# A nanobody against a bacterial N-acetyltransferase domain

The starting design was a 122-residue nanobody, modelled against a largely helical face of a bacterial N-acetyltransferase domain-containing protein.

Target sequence: MSDIEIRRATADDIPAIVAMLADDPLGARRESPDDPAPYLAAFERLDRDPQQRLVVAVRNGRTVGTLQLTVIPGLSRRGATRSIVEGVRIHSEERGGGLGTQLIEWAVEESRREGCALVQLTSDATRIDAHRFYERLGFEASHVGFKLPLI

Starting nanobody: QVQLQESGGGLVQAGGSLRLSCAASGTTVSSNVMGWYRQAPGKEREFVATILSSGSTYYADSVKGRFTISRDNAKNTVYLQMNSLKPEDTAVYYCAVITGRGYGPGDSYDYWGQGTQVTVSS

Residues are numbered sequentially along each chain, not by an antibody convention. All structures and changes in binding came from computation, and none was measured in the laboratory.

The nanobody's framework residues Y37 and F47 met target D35, while V33 in CDR1 rested on target A41. CDR2 lay across target A37, L40 and E44 and reached A11 and D12 on another helix. CDR3 covered target A37, P38 and R45 and extended to the terminal I151. Each variant was made from the best design so far, called the baseline, and compared with it.

## The CDR2 and CDR3 loops

The first variant combined L52→T and G100→D. Binder L52 had packed against target L40 and E44, and G100 had made a backbone hydrogen bond to target R45. With these substitutions, the nanobody was predicted to bind far less avidly. It could not be placed reliably on the target, so neither the smaller, polar threonine nor the added carboxylate could be singled out as the cause.

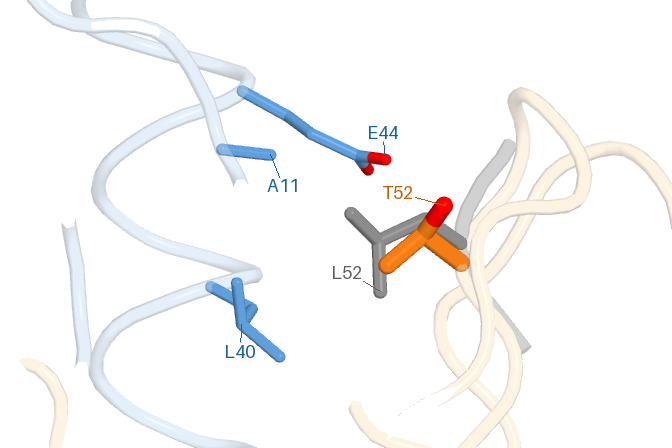
L52→T beside target A11, L40 and E44, with the old side chain gray, the new one orange and target residues blue. Throughout, dashed lines are the polar contacts of just the one model drawn; the text goes by what most predictions agree on, which may be fewer bonds.

P105→K replaced a CDR3 proline that had no consistent contact with the target. The variant was computed to be a better binder than the baseline and took its place. The lysine found no steady partner in this model either, so the contacts did not explain the gain. Removing the proline's backbone restraint may have helped the loop settle.

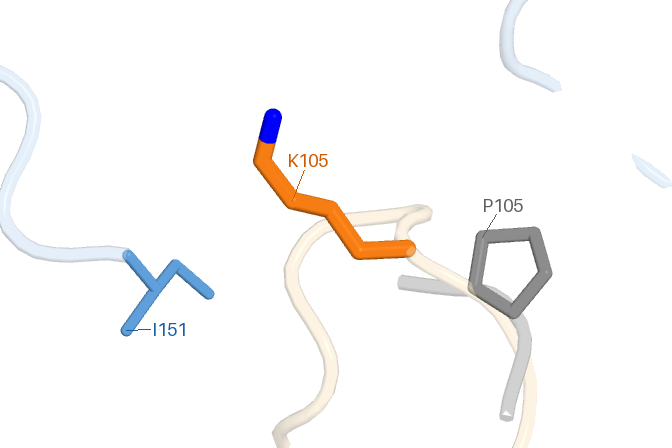
P105→K, shown with target I151.

## CDR2 around target E44

L52→K and S54→Y changed the leucine lying against target L40 and E44 and a serine that made a backbone hydrogen bond to E44. Together they made predicted binding much weaker, and no dependable pose emerged. A lysine near a glutamate can form a salt bridge, but here its charge may have been poorly suited to L40, or the tyrosine may have been too bulky.

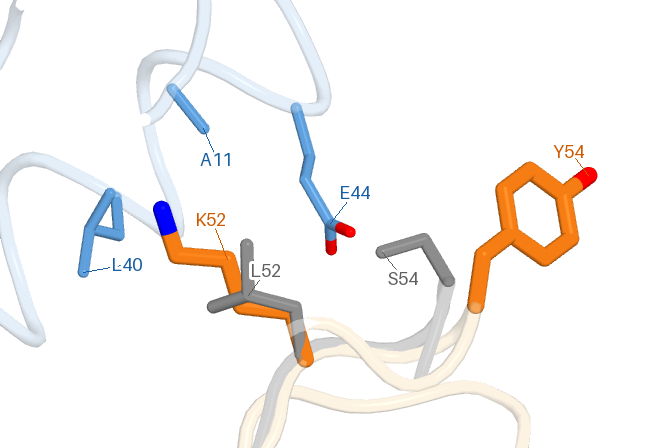
L52→K and S54→Y near target A11, L40 and E44, with the variant laid onto the earlier design's pose.

S54→N altered only the serine, with its backbone bond to target E44. The result was parity in predicted affinity, and the baseline stayed. The asparagine merely grazed E44, and binder L52 also lost its packing on that residue, suggesting that these two contacts were dispensable in this setting.

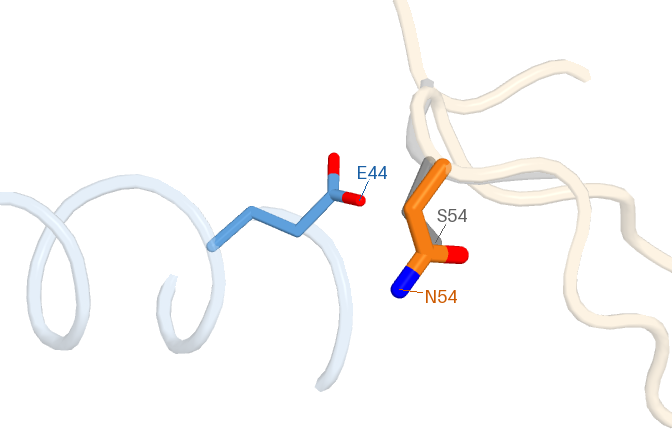
S54→N beside target E44.

S53→R came with Y109→E. Binder S53 had hydrogen-bonded to target E44 through both backbone and side chain, whereas Y109 in CDR3 had only brushed target I151. In the model, this variant behaved as a compromised binder. R53 scarcely reached E44, and E109 remained at the margin of I151. Binder S54 gained a hydrogen bond to E44 and K105 met target R29, but F47 lost its packing on target D35 and Y58 a bond to target D12. A short hydroxyl may have suited E44 better than a long cation, although the two substitutions were not separated.

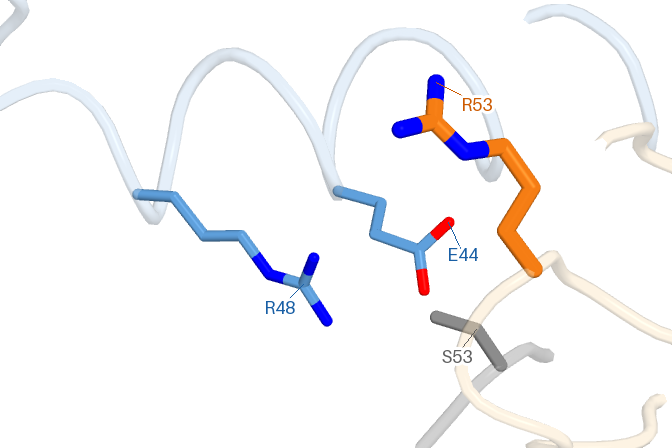
S53→R with target E44 and R48.

## CDR3 and its neighbours along the helix bearing target R45

G100→S, R101→K, G102→A and G104→N were made together. Binder G100 had bonded to target R45 through its backbone, and R101 had lain against R45 despite their like charges. G102 and G104 had lightly touched target I151 and R30, respectively. With all four changes, the nanobody was expected to bind less avidly. S100 only skimmed target P38, A41, A42 and R45, K101 had no lasting contact, and A102 and N104 grazed I151. The loosened hold on R45 was a plausible cause.

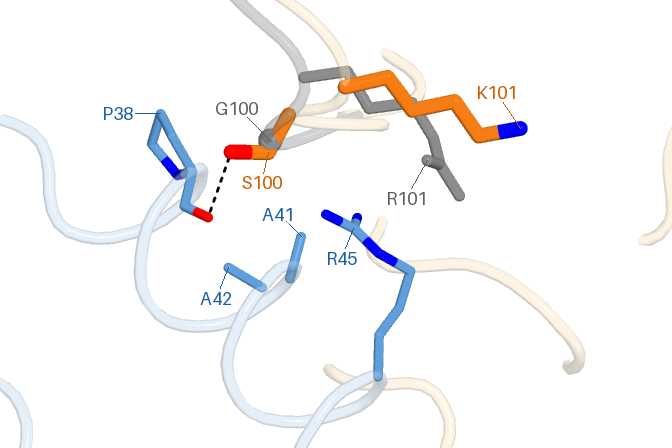
G100→S and R101→K with target P38, A41, A42 and R45.

R101→L and Y109→I replaced the arginine against target R45 and the tyrosine at the edge of target I151. The variant was modelled as a worse binder than the baseline. L101 still lay against R45, while I109 had no steady partner. Removing an apparent charge repulsion was therefore not enough to help. Arginines can stack despite their charge, and such pairing may have been lost, or Y109 may have supported the loop.

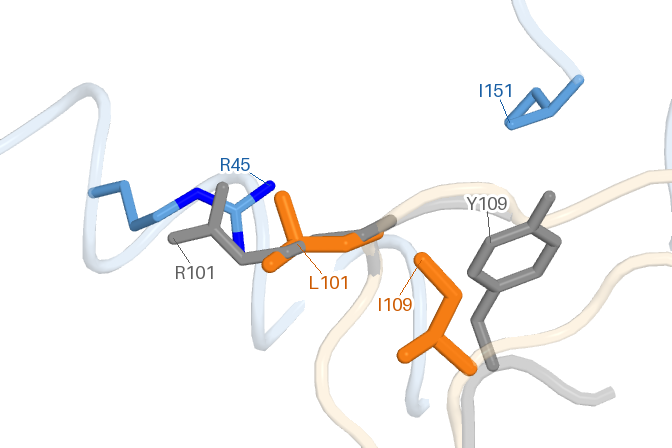
R101→L and Y109→I with target R45 and I151.

L52→F and R101→T changed the binder's contact with target L40 and E44 together with its contact with R45. The pair made computed binding weaker. The nanobody adopted a different pose, with F52 against target E105 and V108, and T101 against the target's own G100 and F133. The move suggested that the original site no longer accommodated it as well.

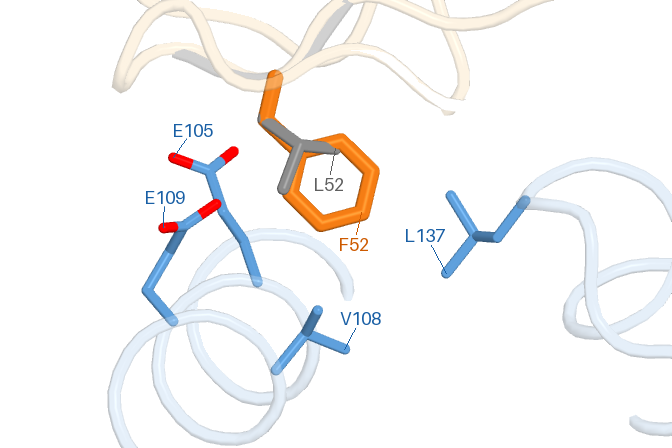
L52→F with target E105, V108, E109 and L137, with the old binder laid onto the new pose.

I98→Y was paired with Y109→E. Binder I98 had rested on target A37 and P38, and Y109 had been marginally in touch with I151. A large loss of predicted affinity followed, with no trustworthy pose to inspect. Y109→E had appeared earlier in a milder loss, which cast suspicion on the large ring at position 98 without isolating it.

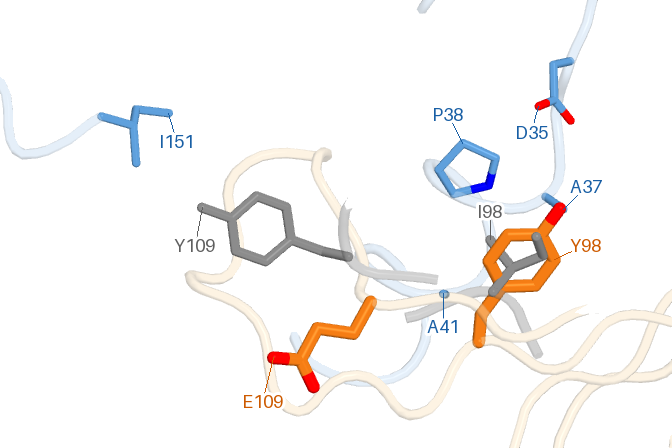
I98→Y and Y109→E with target D35, A37, P38, A41 and I151.

## The edges at target D12 and I151

Y58→F and Y103→P replaced two binder tyrosines. Y58 had packed against target A11 and L40 and hydrogen-bonded to D12, while Y103 had leaned on target I151. The variant behaved as an improved binder in the prediction and became the baseline. F58 lay against A11, D12, P15 and L40, and P103 made no steady contact. A purely nonpolar ring may have suited this mostly hydrophobic patch well enough to offset the lost hydrogen bonding, though the proline could also have contributed by reshaping CDR3.

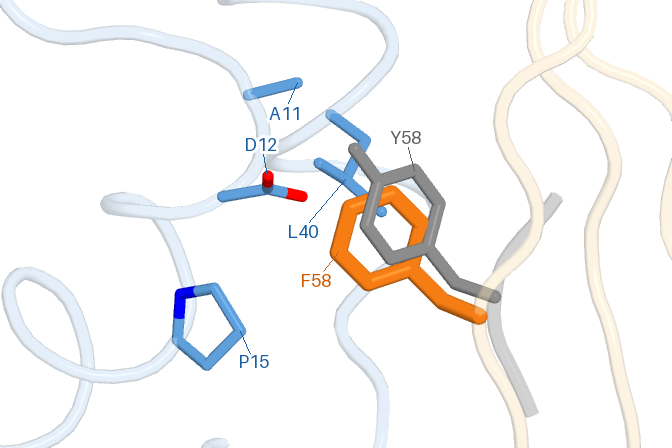
Y58→F among target A11, D12, P15 and L40.

## CDR3 from target A37 to I151

I98→F and G100→I enlarged the residue on target A37 and P38 and the glycine bonded to target R45. With both in place, the nanobody was predicted to bind far less avidly. F98 kept the same partners, and I100 pressed against E44 and R45 without the backbone bond. Binder T50 lost target A37, and R101 lost R45. The added bulk probably displaced neighbouring contacts.

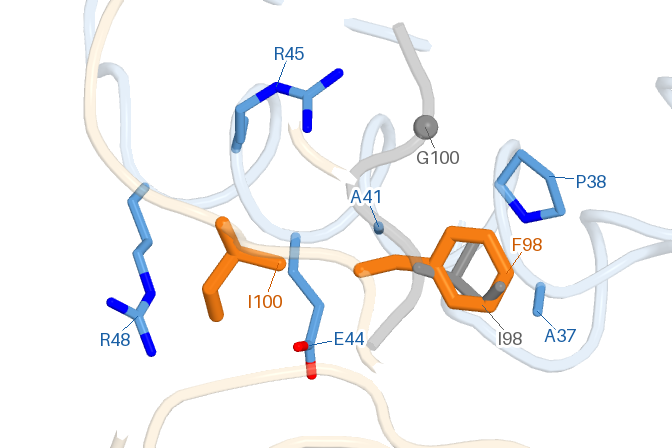
G100→I and I98→F with target A37, P38, A41, E44, R45 and R48, with the old binder laid onto the new pose.

I98→V trimmed one carbon from the side chain on target A37 and P38. The variant was computed to be about as good a binder as the baseline, which was retained. Valine kept both contacts, so a compact, branched side chain seemed sufficient here.

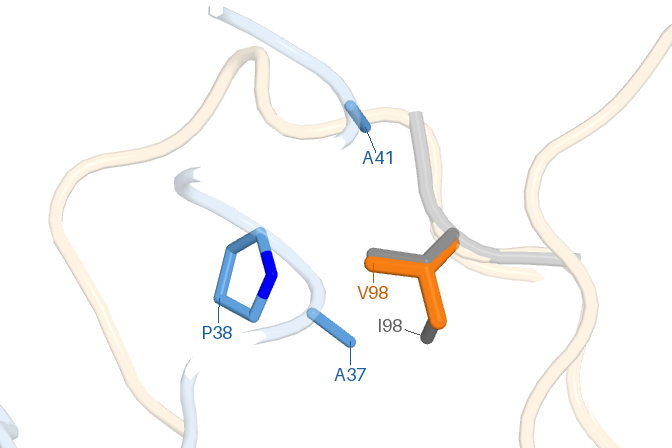
I98→V with target A37, P38 and A41.

D107→N neutralized a binder aspartate that had no regular target partner. It made predicted binding essentially no different and was not adopted. The asparagine also lacked a steady contact, consistent with a charge that mattered little to the interface.

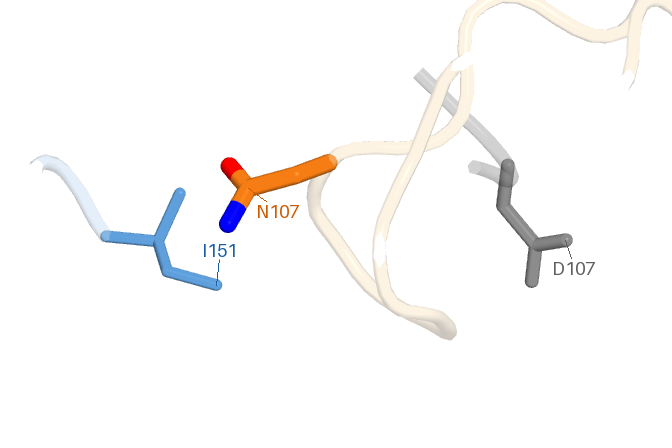
D107→N with target I151, with the old binder laid onto the new pose.

T99→I changed a binder threonine that made a backbone hydrogen bond to target R45. Predicted affinity remained near parity, and the baseline stood. Isoleucine preserved the bond, presumably because a main-chain interaction depended little on the side chain.

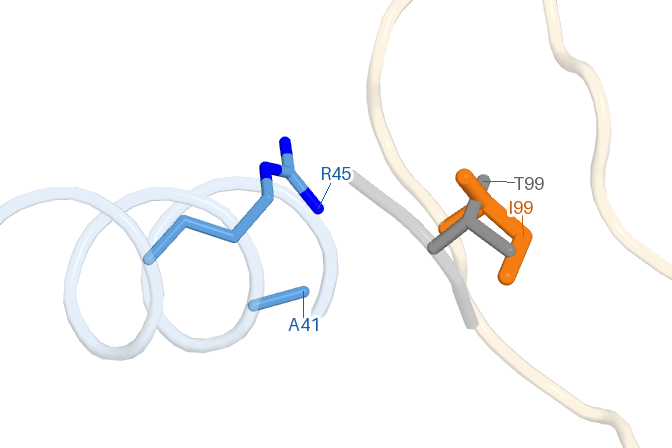
T99→I with target A41 and R45.

T99→I and D107→N were then combined with P103→Y and G104→S. In the baseline, T99 had its backbone bond to target R45, G104 grazed target I151, and P103 and D107 had no settled contacts. This variant behaved as an improved binder in the model, and all four substitutions were carried forward. I99 kept the bond, the restored Y103 lay against I151, N107 brushed it, and S104 had no steady partner. Binder G100 lost its bond to R45. Since T99→I and D107→N had each been neutral alone, the gain likely arose at positions 103 and 104 or from the combination.

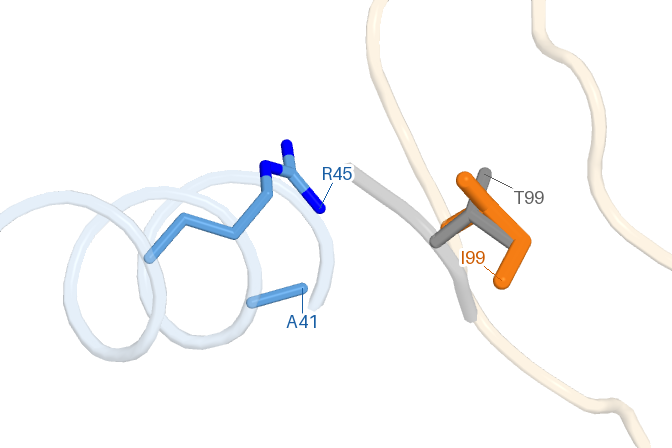
T99→I in the combined variant, with target A41 and R45.

G100→V added a branched side chain where the binder's glycine now only skimmed target P38. With this single substitution, the nanobody was expected to bind far less avidly. V100 packed against P38 and N107 against I151, but binder R101 left target R45 and F58 lost target P15. The glycine's hydrogen bond had already gone from the baseline, so its value probably lay in its small size or backbone freedom. That reading also fitted the variants carrying aspartate, serine or isoleucine there.

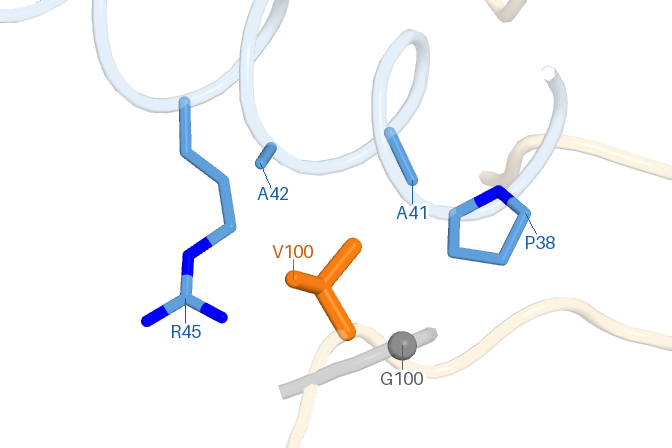
G100→V with target P38, A41, A42 and R45.

## CDR2 at target L40

L52→F was combined with N107→T. Binder L52 had sat against target L40 and E44, while N107 had just reached I151. The variant was predicted to be a far worse binder than the baseline, and its placement was uncertain. The phenylalanine was the likelier cause, since every variant replacing L52 had fared worse, although none had changed it alone.

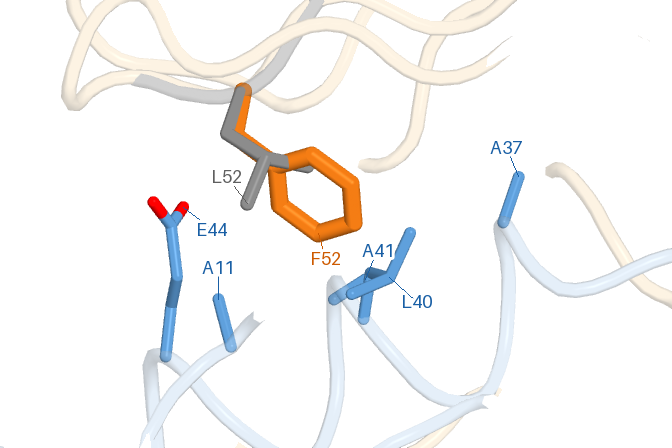
L52→F with target A11, A37, L40, A41 and E44, with the variant laid onto the earlier design's pose.

## The interface as a whole

The best design carried Y58→F, T99→I, G104→S, P105→K and D107→N, with position 103 back to tyrosine. It was predicted to bind far better than the starting nanobody, and its interface was modelled with confidence. In this complex, binder K105 hydrogen-bonded to the backbone of target E31 and rested against S32.

Final nanobody: QVQLQESGGGLVQAGGSLRLSCAASGTTVSSNVMGWYRQAPGKEREFVATILSSGSTFYADSVKGRFTISRDNAKNTVYLQMNSLKPEDTAVYYCAVIIGRGYSKGNSYDYWGQGTQVTVSS

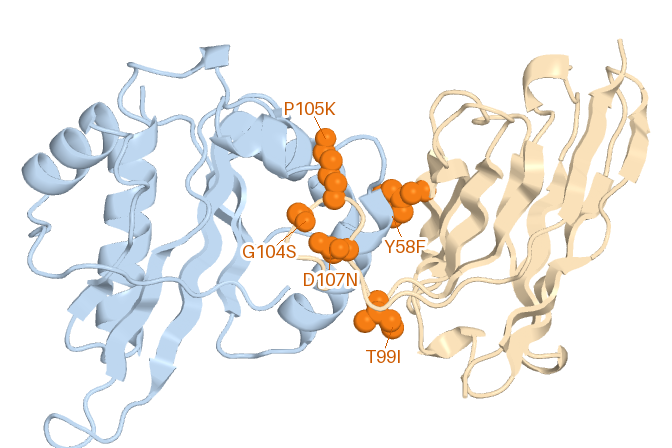
The final complex, with the target pale blue, the binder pale orange and side chains that differ from the start as orange spheres.

The predictions favored a close fit along the target helix from A37 to R45. On the binder, that meant leucine at 52 against target L40 and E44, a small hydrogen-bonding serine at 53 for E44, and isoleucine or valine at 98 over A37 and P38. Glycine at 100 had the clearest support, flanked by a backbone bond from position 99 to target R45 and an arginine at 101 lying against it. Binder V33, Y37, F47 and T50 completed this surface but were never varied.

At the edges, the favored design had a nonpolar ring at 58 near target A11 and P15, tyrosine at 103 on I151, and lysine at 105, the only one of these whose benefit was isolated. The predictions argued against adding a side chain at 100 and, from combined substitutions only, against aromatic rings at 98, replacement of L52 or R101, and long cations at 52 or 53 facing target E44. On this surface, fit appeared to count for more than the pairing of opposite charges.